# Substitutions in an antibody Fv against a Shewanella P/Homo B domain-containing protein

The target was the P/Homo B domain-containing protein from Shewanella colwelliana.

Target sequence (possibly a single domain of the protein): MCNLTDIVWHDLPLDGISIKTDSLDLMISPYNESTKQYDELIFKLYSFASMALSLDAQLDISNLKDMEISSFEYSQNKNTLSGTIGILPGNAGFWSVSFKDAQWSIHAST

Starting Fv, numbered sequentially along each chain: VH: DVQLQESGPSLVKPSQTLSLTCSVTGDDIRAHSWSWIRKFPGNRLEYMGYVNYKGSAYYNPSLKSRISITRDTSKNQYYLDLNSVTTEDTATYYCANGALAYWGQGTLVTVSA VL: DIVLTQSPATLSVTPGNSVSLSCRASQSVYNELHWYQQKSHESPRLLIKYASKRASGIPSRFRGRGRGTRFRLSINSVETEDFGMYFCQQSKQKIKTFGGGTKLEIK

Modelled complex:
Amino acid sequence: MCNLTDIVWHDLPLDGISIKTDSLDLMISPYNESTKQYDELIFKLYSFASMALSLDAQLDISNLKDMEISSFEYSQNKNTLSGTIGILPGNAGFWSVSFKDAQWSIHAST
Amino acid sequence: DVQLQESGPSLVKPSQTLSLTCSVTGDDIRAHSWSWIRKFPGNRLEYMGYVNYKGSAYYNPSLKSRISITRDTSKNQYYLDLNSVTTEDTATYYCANGALAYWGQGTLVTVSA
Amino acid sequence: DIVLTQSPATLSVTPGNSVSLSCRASQSVYNELHWYQQKSHESPRLLIKYASKRASGIPSRFRGRGRGTRFRLSINSVETEDFGMYFCQQSKQKIKTFGGGTKLEIK
């Protein structure tokens, strides 16, 4: 549906992260210039060879505010995606997601 | 092709408010975060703050009681207001996108009586 | 607040020789470290993003390496257009910080 290159990843709004048994889902809100609205999309990573999540030592829900993707550095083979997503989760902290050889999709959340 | 252009006064008296405008072309300002940076004499760069994709602002703690960053989405512009300036605020002021990949040309602001 | 310390403050080099510039962070910034060039009367120009990735249009003689707290920018076979100021910048925090800079000048 949506290509990775169609999204401006730096500073992208991040509405949530869902860790499931077979996937990691990132709920993202890119601005759509055609509709003049923020989309509500799910970036799904699945069938990956490896994934590592790094969270700061202190997880305090009161510090979570205006989560945003700081960076997404990736390499894309024909059918797989490898990379690292940097996340600024709020007033403090830095989270990262590193993954290798993942399948991926981007779809509307509803 | 994103372009940024600073505009505003080149001379401000002490105790006044420094007000600058950044005009953005080639992209909608709602799609990114937008920053203000300044360079002092002596080549020291200071990140002043940014306004995020939803219009919320975040400020360097050294400036937080004096600084305001706002935007006007209908004009595709964002603004810097710095209150109660002193001669130590003399610097070249730059606007830039959130990734700090696209910068305006910069505008020198001198604070002098 | 993350302090970035650049060394040396000034580096004199004859064109054609290679140099290496240092940036040290007061705490780990992972790979959230970027390098900028600023020539006189110009805006900063992004050279290296995320420690090691050249920005679009940047010549291959510029190379970045490092992770955590120690980072280096190498310039192989310095050209006359390379003289100017070099800054590192971290993005591990919402409020960014810059290093104090290294002046690259002709010997």

All structures and binding effects here came from computation, and none was measured.

## H:A99P

H:A99, in CDR-H3, rested against the target's H10 (binder residues carry H: or L: for heavy or light chain, and target residues have no prefix). Variant H:A99P was predicted to preserve affinity, so the starting Fv remained the parent sequence. Proline kept the contact, and H:Y53 gained a hydrogen bond to the H10 backbone. The loop apparently tolerated a rigid residue without profiting from it.

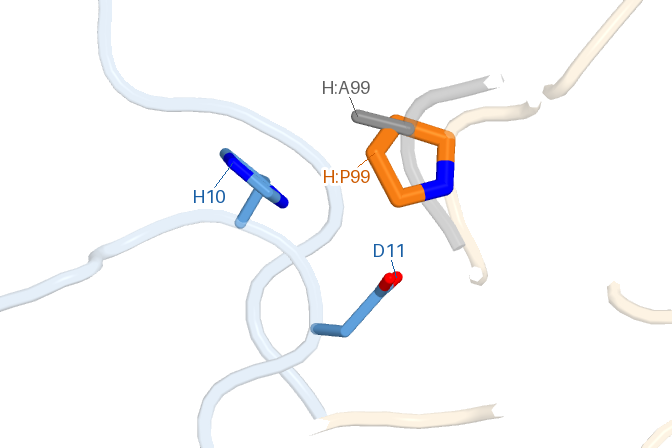
H:A99P beside H10 and D11, with the old side chain in gray, the new one in orange and target residues in blue. Only one of the repeated predictions is pictured each time, with dashes for its possible hydrogen bonds; the discussion ignores those that don't recur across predictions.

## H:R30I and H:A99P

This candidate paired the same proline with a substitution in CDR-H1, where H:R30 lay against Y31, hydrogen-bonded to it and sat near the like-charged K36. With both in place, the binder matched the parent sequence in predicted affinity. Isoleucine kept the Y31 packing and a backbone hydrogen bond to Y38. Relief from K36 may have been offset by losing the hydrogen bond to Y31, or by H:D28 leaving Y31 and approaching the acidic E33.

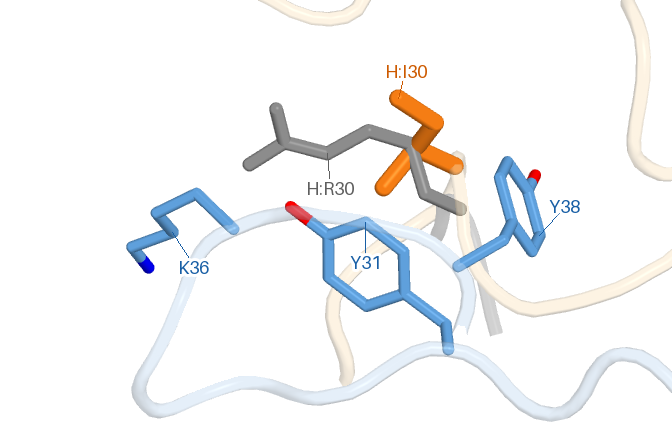
H:R30I with target residues Y31, K36 and Y38.

## H:R30K and H:H32Y

Here H:R30, beside Y31, became lysine, while H:H32, which touched V8, became tyrosine. The pair yielded a binder modelled to grip the target about as firmly as the parent sequence. Lysine still lay along Y31, though without the hydrogen bond, and tyrosine still met V8. These fairly conservative swaps found no new partners.

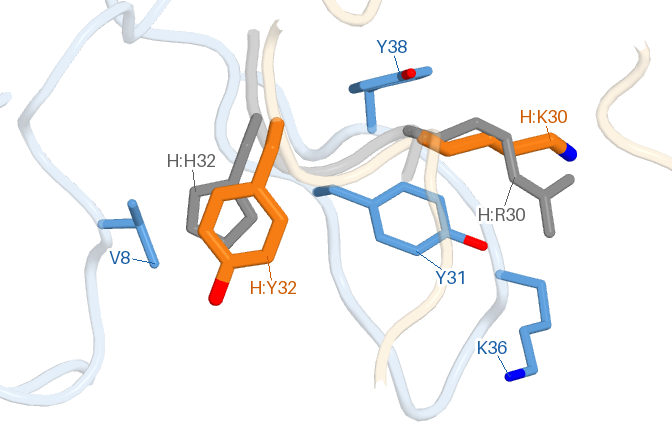
H:R30K and H:H32Y with V8, Y31, K36 and Y38.

## H:S33N and L:S91D

H:S33 in CDR-H1 touched D11, and L:S91 in CDR-L3 made a backbone hydrogen bond to S70. The double variant was predicted to be affinity-preserving. Asparagine added a hydrogen bond to E68, while aspartate kept the backbone bond, which needs no particular side chain. Contacts elsewhere grew around K65 and D66 but disappeared at V8 and E73, so the changes may have cancelled.

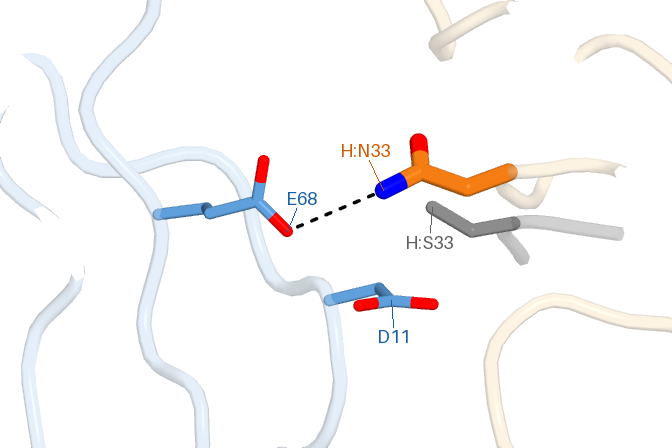
H:S33N with D11 and E68.

## H:Y50K

H:Y50, in CDR-H2, hydrogen-bonded to E68 on a target strand. With H:Y50K in place, computed binding stayed level with the parent sequence. Lysine formed salt bridges with D11 and E68, yet was not carried forward. Charged groups must shed water to pair up, and that cost, along with the lost ring, may have consumed the benefit.

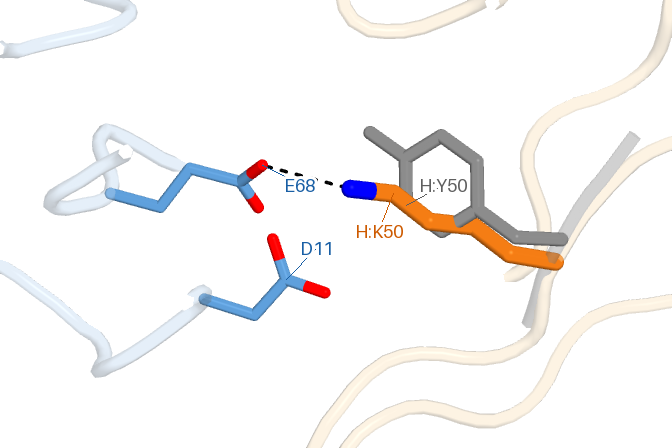
H:Y50K with D11 and E68.

## H:S33T and H:Y53K

H:S33 sat against D11, while the CDR-H2 residue H:Y53 leaned on P13 and Y38. Substituting both gave a binder expected to hold on about as firmly as before. Threonine hydrogen-bonded to D11, and lysine ran along D11 and P13 and bonded to the H10 backbone. These polar gains perhaps made up for the lost ring contact with Y38.

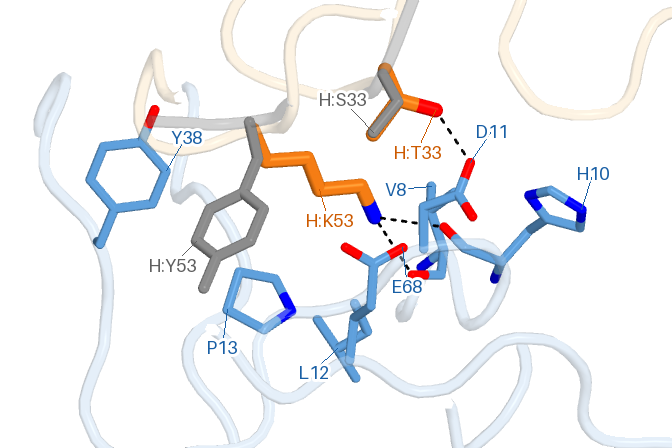
H:S33T and H:Y53K with H10, D11, P13 and Y38.

## H:A99R

This candidate put a long, charged side chain where H:A99 touched H10. Variant H:A99R left predicted affinity essentially unchanged. Arginine lay against H10 but formed no salt bridge, suggesting that a positive charge had no useful partner from this position.

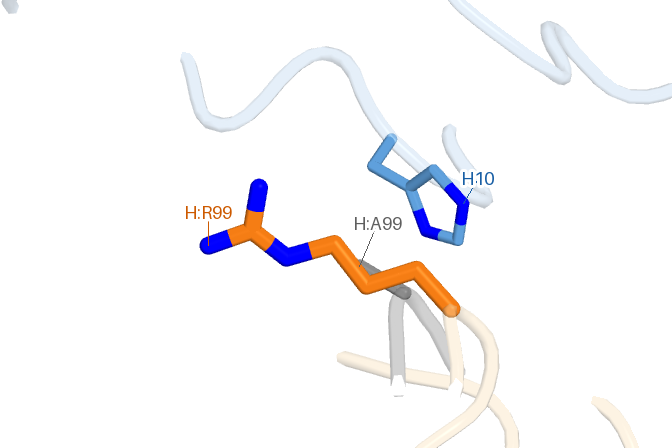
H:A99R beside H10.

## H:A31M and H:A99S

H:A31 in CDR-H1 contacted Y31, and H:A99 contacted H10. With methionine and serine in their places, the modelled binder performed on a par with the parent sequence. Methionine reached E33 as well as Y31, and serine stayed against H10. However, H:D28 slipped off Y31 and H:R30 lost its backbone bond to Y38, so the extra bulk seemed only to rearrange the contacts. The parent sequence was still the starting Fv.

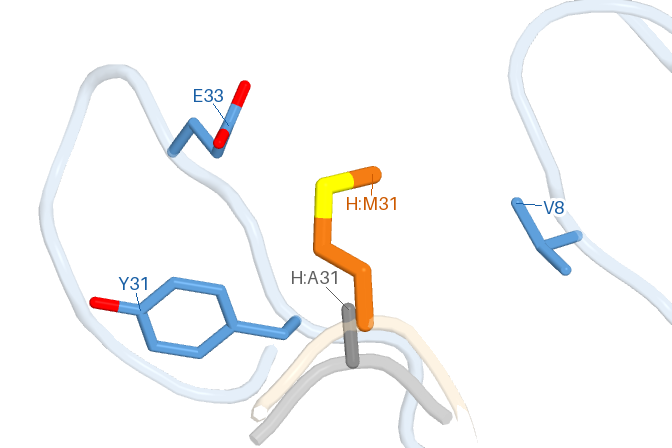
H:A31M with V8, Y31 and E33.

## H:S56N and H:G98R

H:S56 in CDR-H2 only grazed D66, and H:G98 in CDR-H3 made little contact with H10 and D11. Together the substitutions yielded a binder predicted to grip the target more firmly, and it became the parent sequence.

Arginine lay against D11 and formed salt bridges with both D11 and E68. Asparagine hydrogen-bonded to D66, as did the nearby H:N52, while H:H32, H:S33 and H:A99 lost their contacts. Both substitutions plausibly helped by giving acidic groups partners without sacrificing a large side chain, but their shares could not be separated.

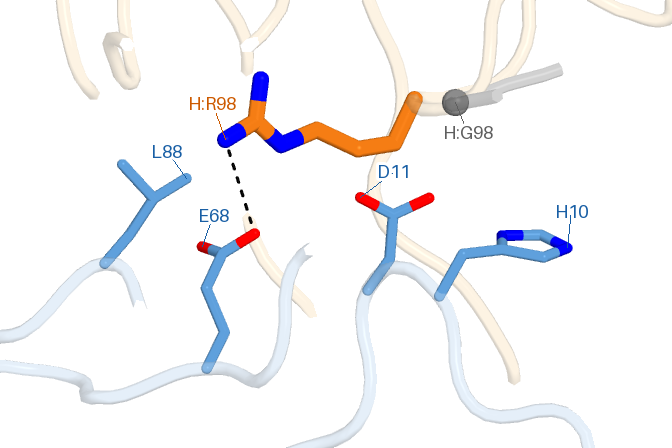
H:G98R with H10, D11, E68 and L88.

## H:R30I

In the new parent sequence, H:R30 held the target only through its backbone hydrogen bond to Y38. Variant H:R30I was predicted to enhance affinity and was carried forward. Isoleucine kept that bond and settled against Y31, a ring well suited to a hydrophobic neighbor.

The same substitution had been neutral alongside H:A99P, but there it displaced an arginine that was engaging Y31. Here the arginine side chain seemed to have little left to lose.

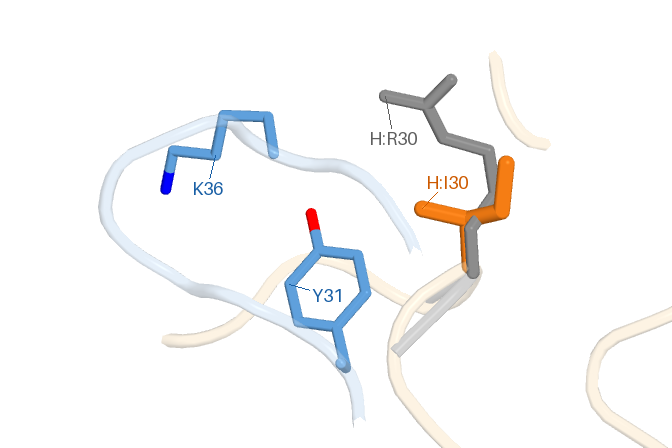
H:R30I with Y31 and K36.

## L:E32F

L:E32, in CDR-L1, hydrogen-bonded to the strand residues S70 and S71 and touched F94. With L:E32F in place, the binder fell far short of the parent sequence in predicted affinity. Phenylalanine still met F94 but could not bond to either serine. L:Y50 also lost its bond to the S70 backbone, and H:A31 its bond to Y38. New contacts at E73 did not compensate, which suggested that the hydrogen bonding around the serines was an important anchor.

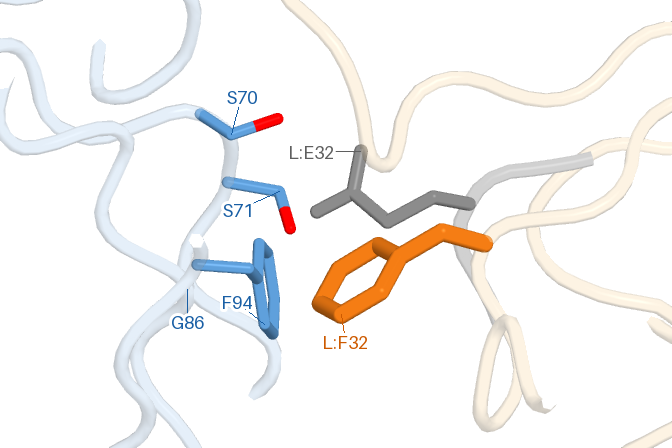
L:E32F with S70, S71, G86 and F94.

## H:N56E

H:N56 hydrogen-bonded to D66 in a target loop. H:N56E yielded a binder modelled to grip less firmly than the parent sequence. Glutamate found no lasting contact, and although H:Y50 picked up a bond to D66, both the H:K54 salt bridge and the H:Y58 hydrogen bond to that residue disappeared. Repulsion between the carboxylates probably unsettled the surrounding network.

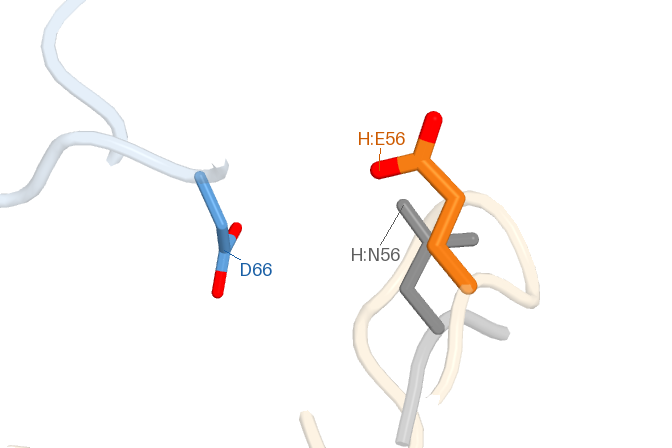
H:N56E near D66.

## H:K54N and H:R98N

H:K54 in CDR-H2 formed a salt bridge with D66, and H:R98 did so with D11 and E68. The variant with asparagine at both positions was predicted to lower affinity. H:N54 hydrogen-bonded to D66 and H:N98 to D11, but the latter did not reach E68. Neutral amides seemed poor stand-ins for positive charges here, though either substitution could have caused most of the loss.

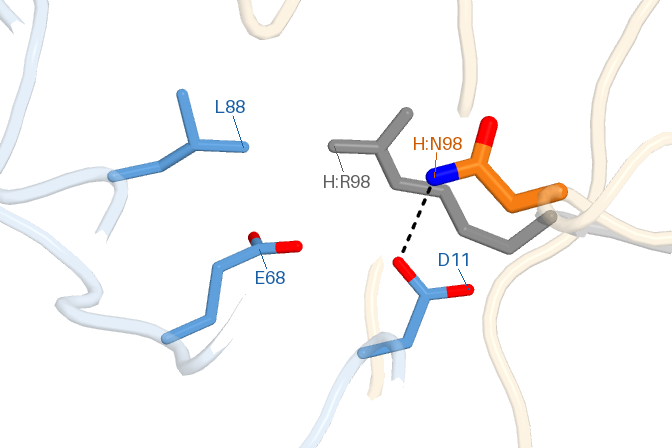
H:R98N with D11, E68 and L88.

## H:Y50R

H:Y50 still hydrogen-bonded to E68. With H:Y50R in place, the binder underperformed the parent sequence in the prediction. Arginine formed a salt bridge with E68, while L:S91 lost its backbone bond to S70. Lysine had been tolerated at this position before H:R98 arrived. With E68 already paired, another large cation may have brought crowding and repulsion for little return.

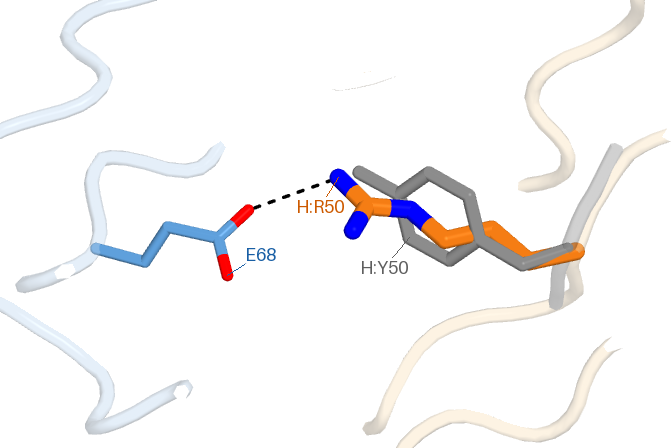
H:Y50R beside E68.

## H:Y53I and L:Y30L

H:Y53 lay against P13 and Y38, and L:Y30 in CDR-L1 lay against F94. Making both aliphatic yielded a binder expected to grip far less firmly than the parent sequence. Isoleucine and leucine touched the same partners, so the contacts alone did not explain the drop. Flat rings may have fitted these surfaces better, but the loss could not be assigned to one position, and H:Y53K had been tolerated alongside H:S33T.

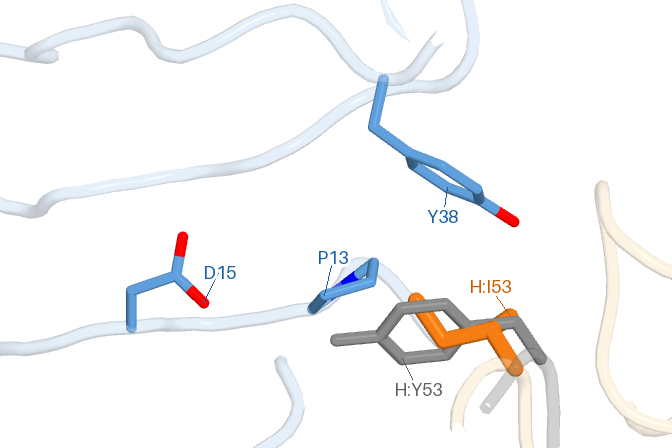
H:Y53I with P13, D15 and Y38.

## H:Y53M and L:Y30H

The same tyrosines, facing P13 and Y38 on one side and F94 on the other, became methionine and histidine. This variant was predicted to lower affinity, though less severely than the previous pair. Both residues kept their partners, while H:A31 lost its backbone bond to Y38. Flexible methionine or ring-bearing histidine may have preserved more of the original fit.

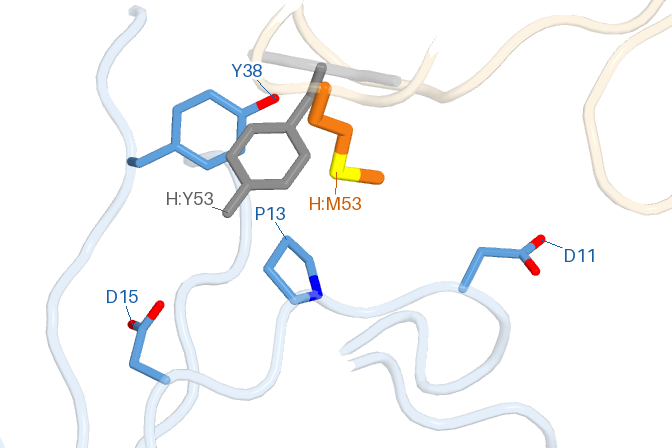
H:Y53M with D11, P13, D15 and Y38.

## L:Y50L

L:Y50, in CDR-L2, touched S71 and hydrogen-bonded to the S70 backbone. With L:Y50L in place, computed affinity matched that of the parent sequence, which was kept. Leucine gave up the hydrogen bond but contacted S71 and E73, and L:K53 gained a salt bridge with E73. That exchange probably came out about even.

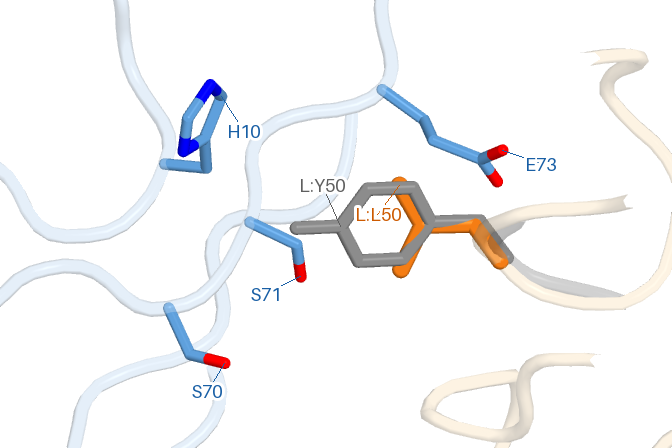
L:Y50L with H10, S70, S71 and E73.

## L:K92F

L:K92, in CDR-L3, rested against F94. L:K92F yielded a binder predicted to grip just about as firmly, and it was not adopted. Phenylalanine also lay against F94, and L:Y30 picked up a contact with S96. The hydrocarbon stretch of lysine may already have supplied what a ring could offer.

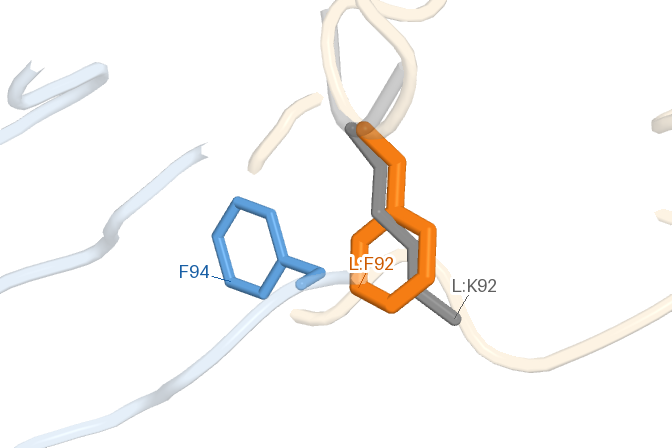
L:K92F beside F94.

## The resulting design

The best design carried H:R30I, H:S56N and H:G98R. It was predicted to bind far better than the starting Fv, with a confidently modelled interface.

Its sequence was: VH: DVQLQESGPSLVKPSQTLSLTCSVTGDDIIAHSWSWIRKFPGNRLEYMGYVNYKGNAYYNPSLKSRISITRDTSKNQYYLDLNSVTTEDTATYYCANRALAYWGQGTLVTVSA VL: DIVLTQSPATLSVTPGNSVSLSCRASQSVYNELHWYQQKSHESPRLLIKYASKRASGIPSRFRGRGRGTRFRLSINSVETEDFGMYFCQQSKQKIKTFGGGTKLEIK

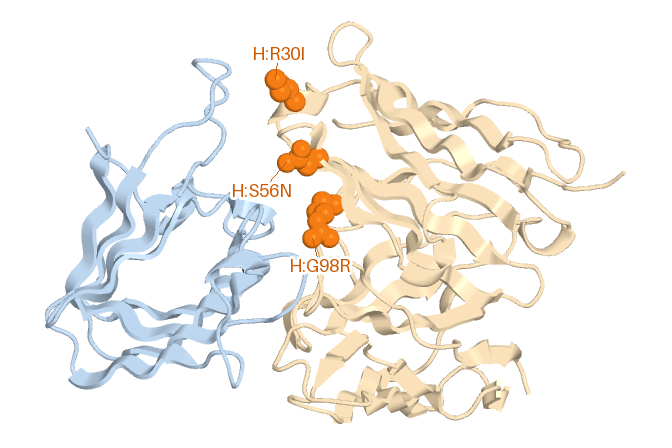
The final complex, with the target in pale blue, the binder in pale orange and side chains that differ from the start as orange spheres.

## What this target wanted from a binder

The predictions favored positive charges and hydrogen-bond donors facing the target's acidic residues. H:R98 bridged D11 and E68, with H:Y50 also bonding to E68, while H:N52, H:K54, H:N56 and H:Y58 surrounded D66. Placement mattered, since arginine added nothing at H:99 and was unfavorable at H:50 once H:R98 was present.

On the light chain, the models favored glutamate at L:32 for its hydrogen bonds to S70 and S71, with L:K94 securing the backbone of K65, D66 and G90. The target's rings suited nonpolar surfaces: isoleucine at H:30 against Y31, and tyrosines at H:53 against P13 and Y38 and at L:30 against F94. H:99, L:50 and L:92 tolerated the substitutions tried.

The changes to avoid, by these predictions, were an acid at H:56, a hydrophobic ring in place of L:E32, neutralizing H:K54 and H:R98 together, and replacing H:Y53 and L:Y30 together.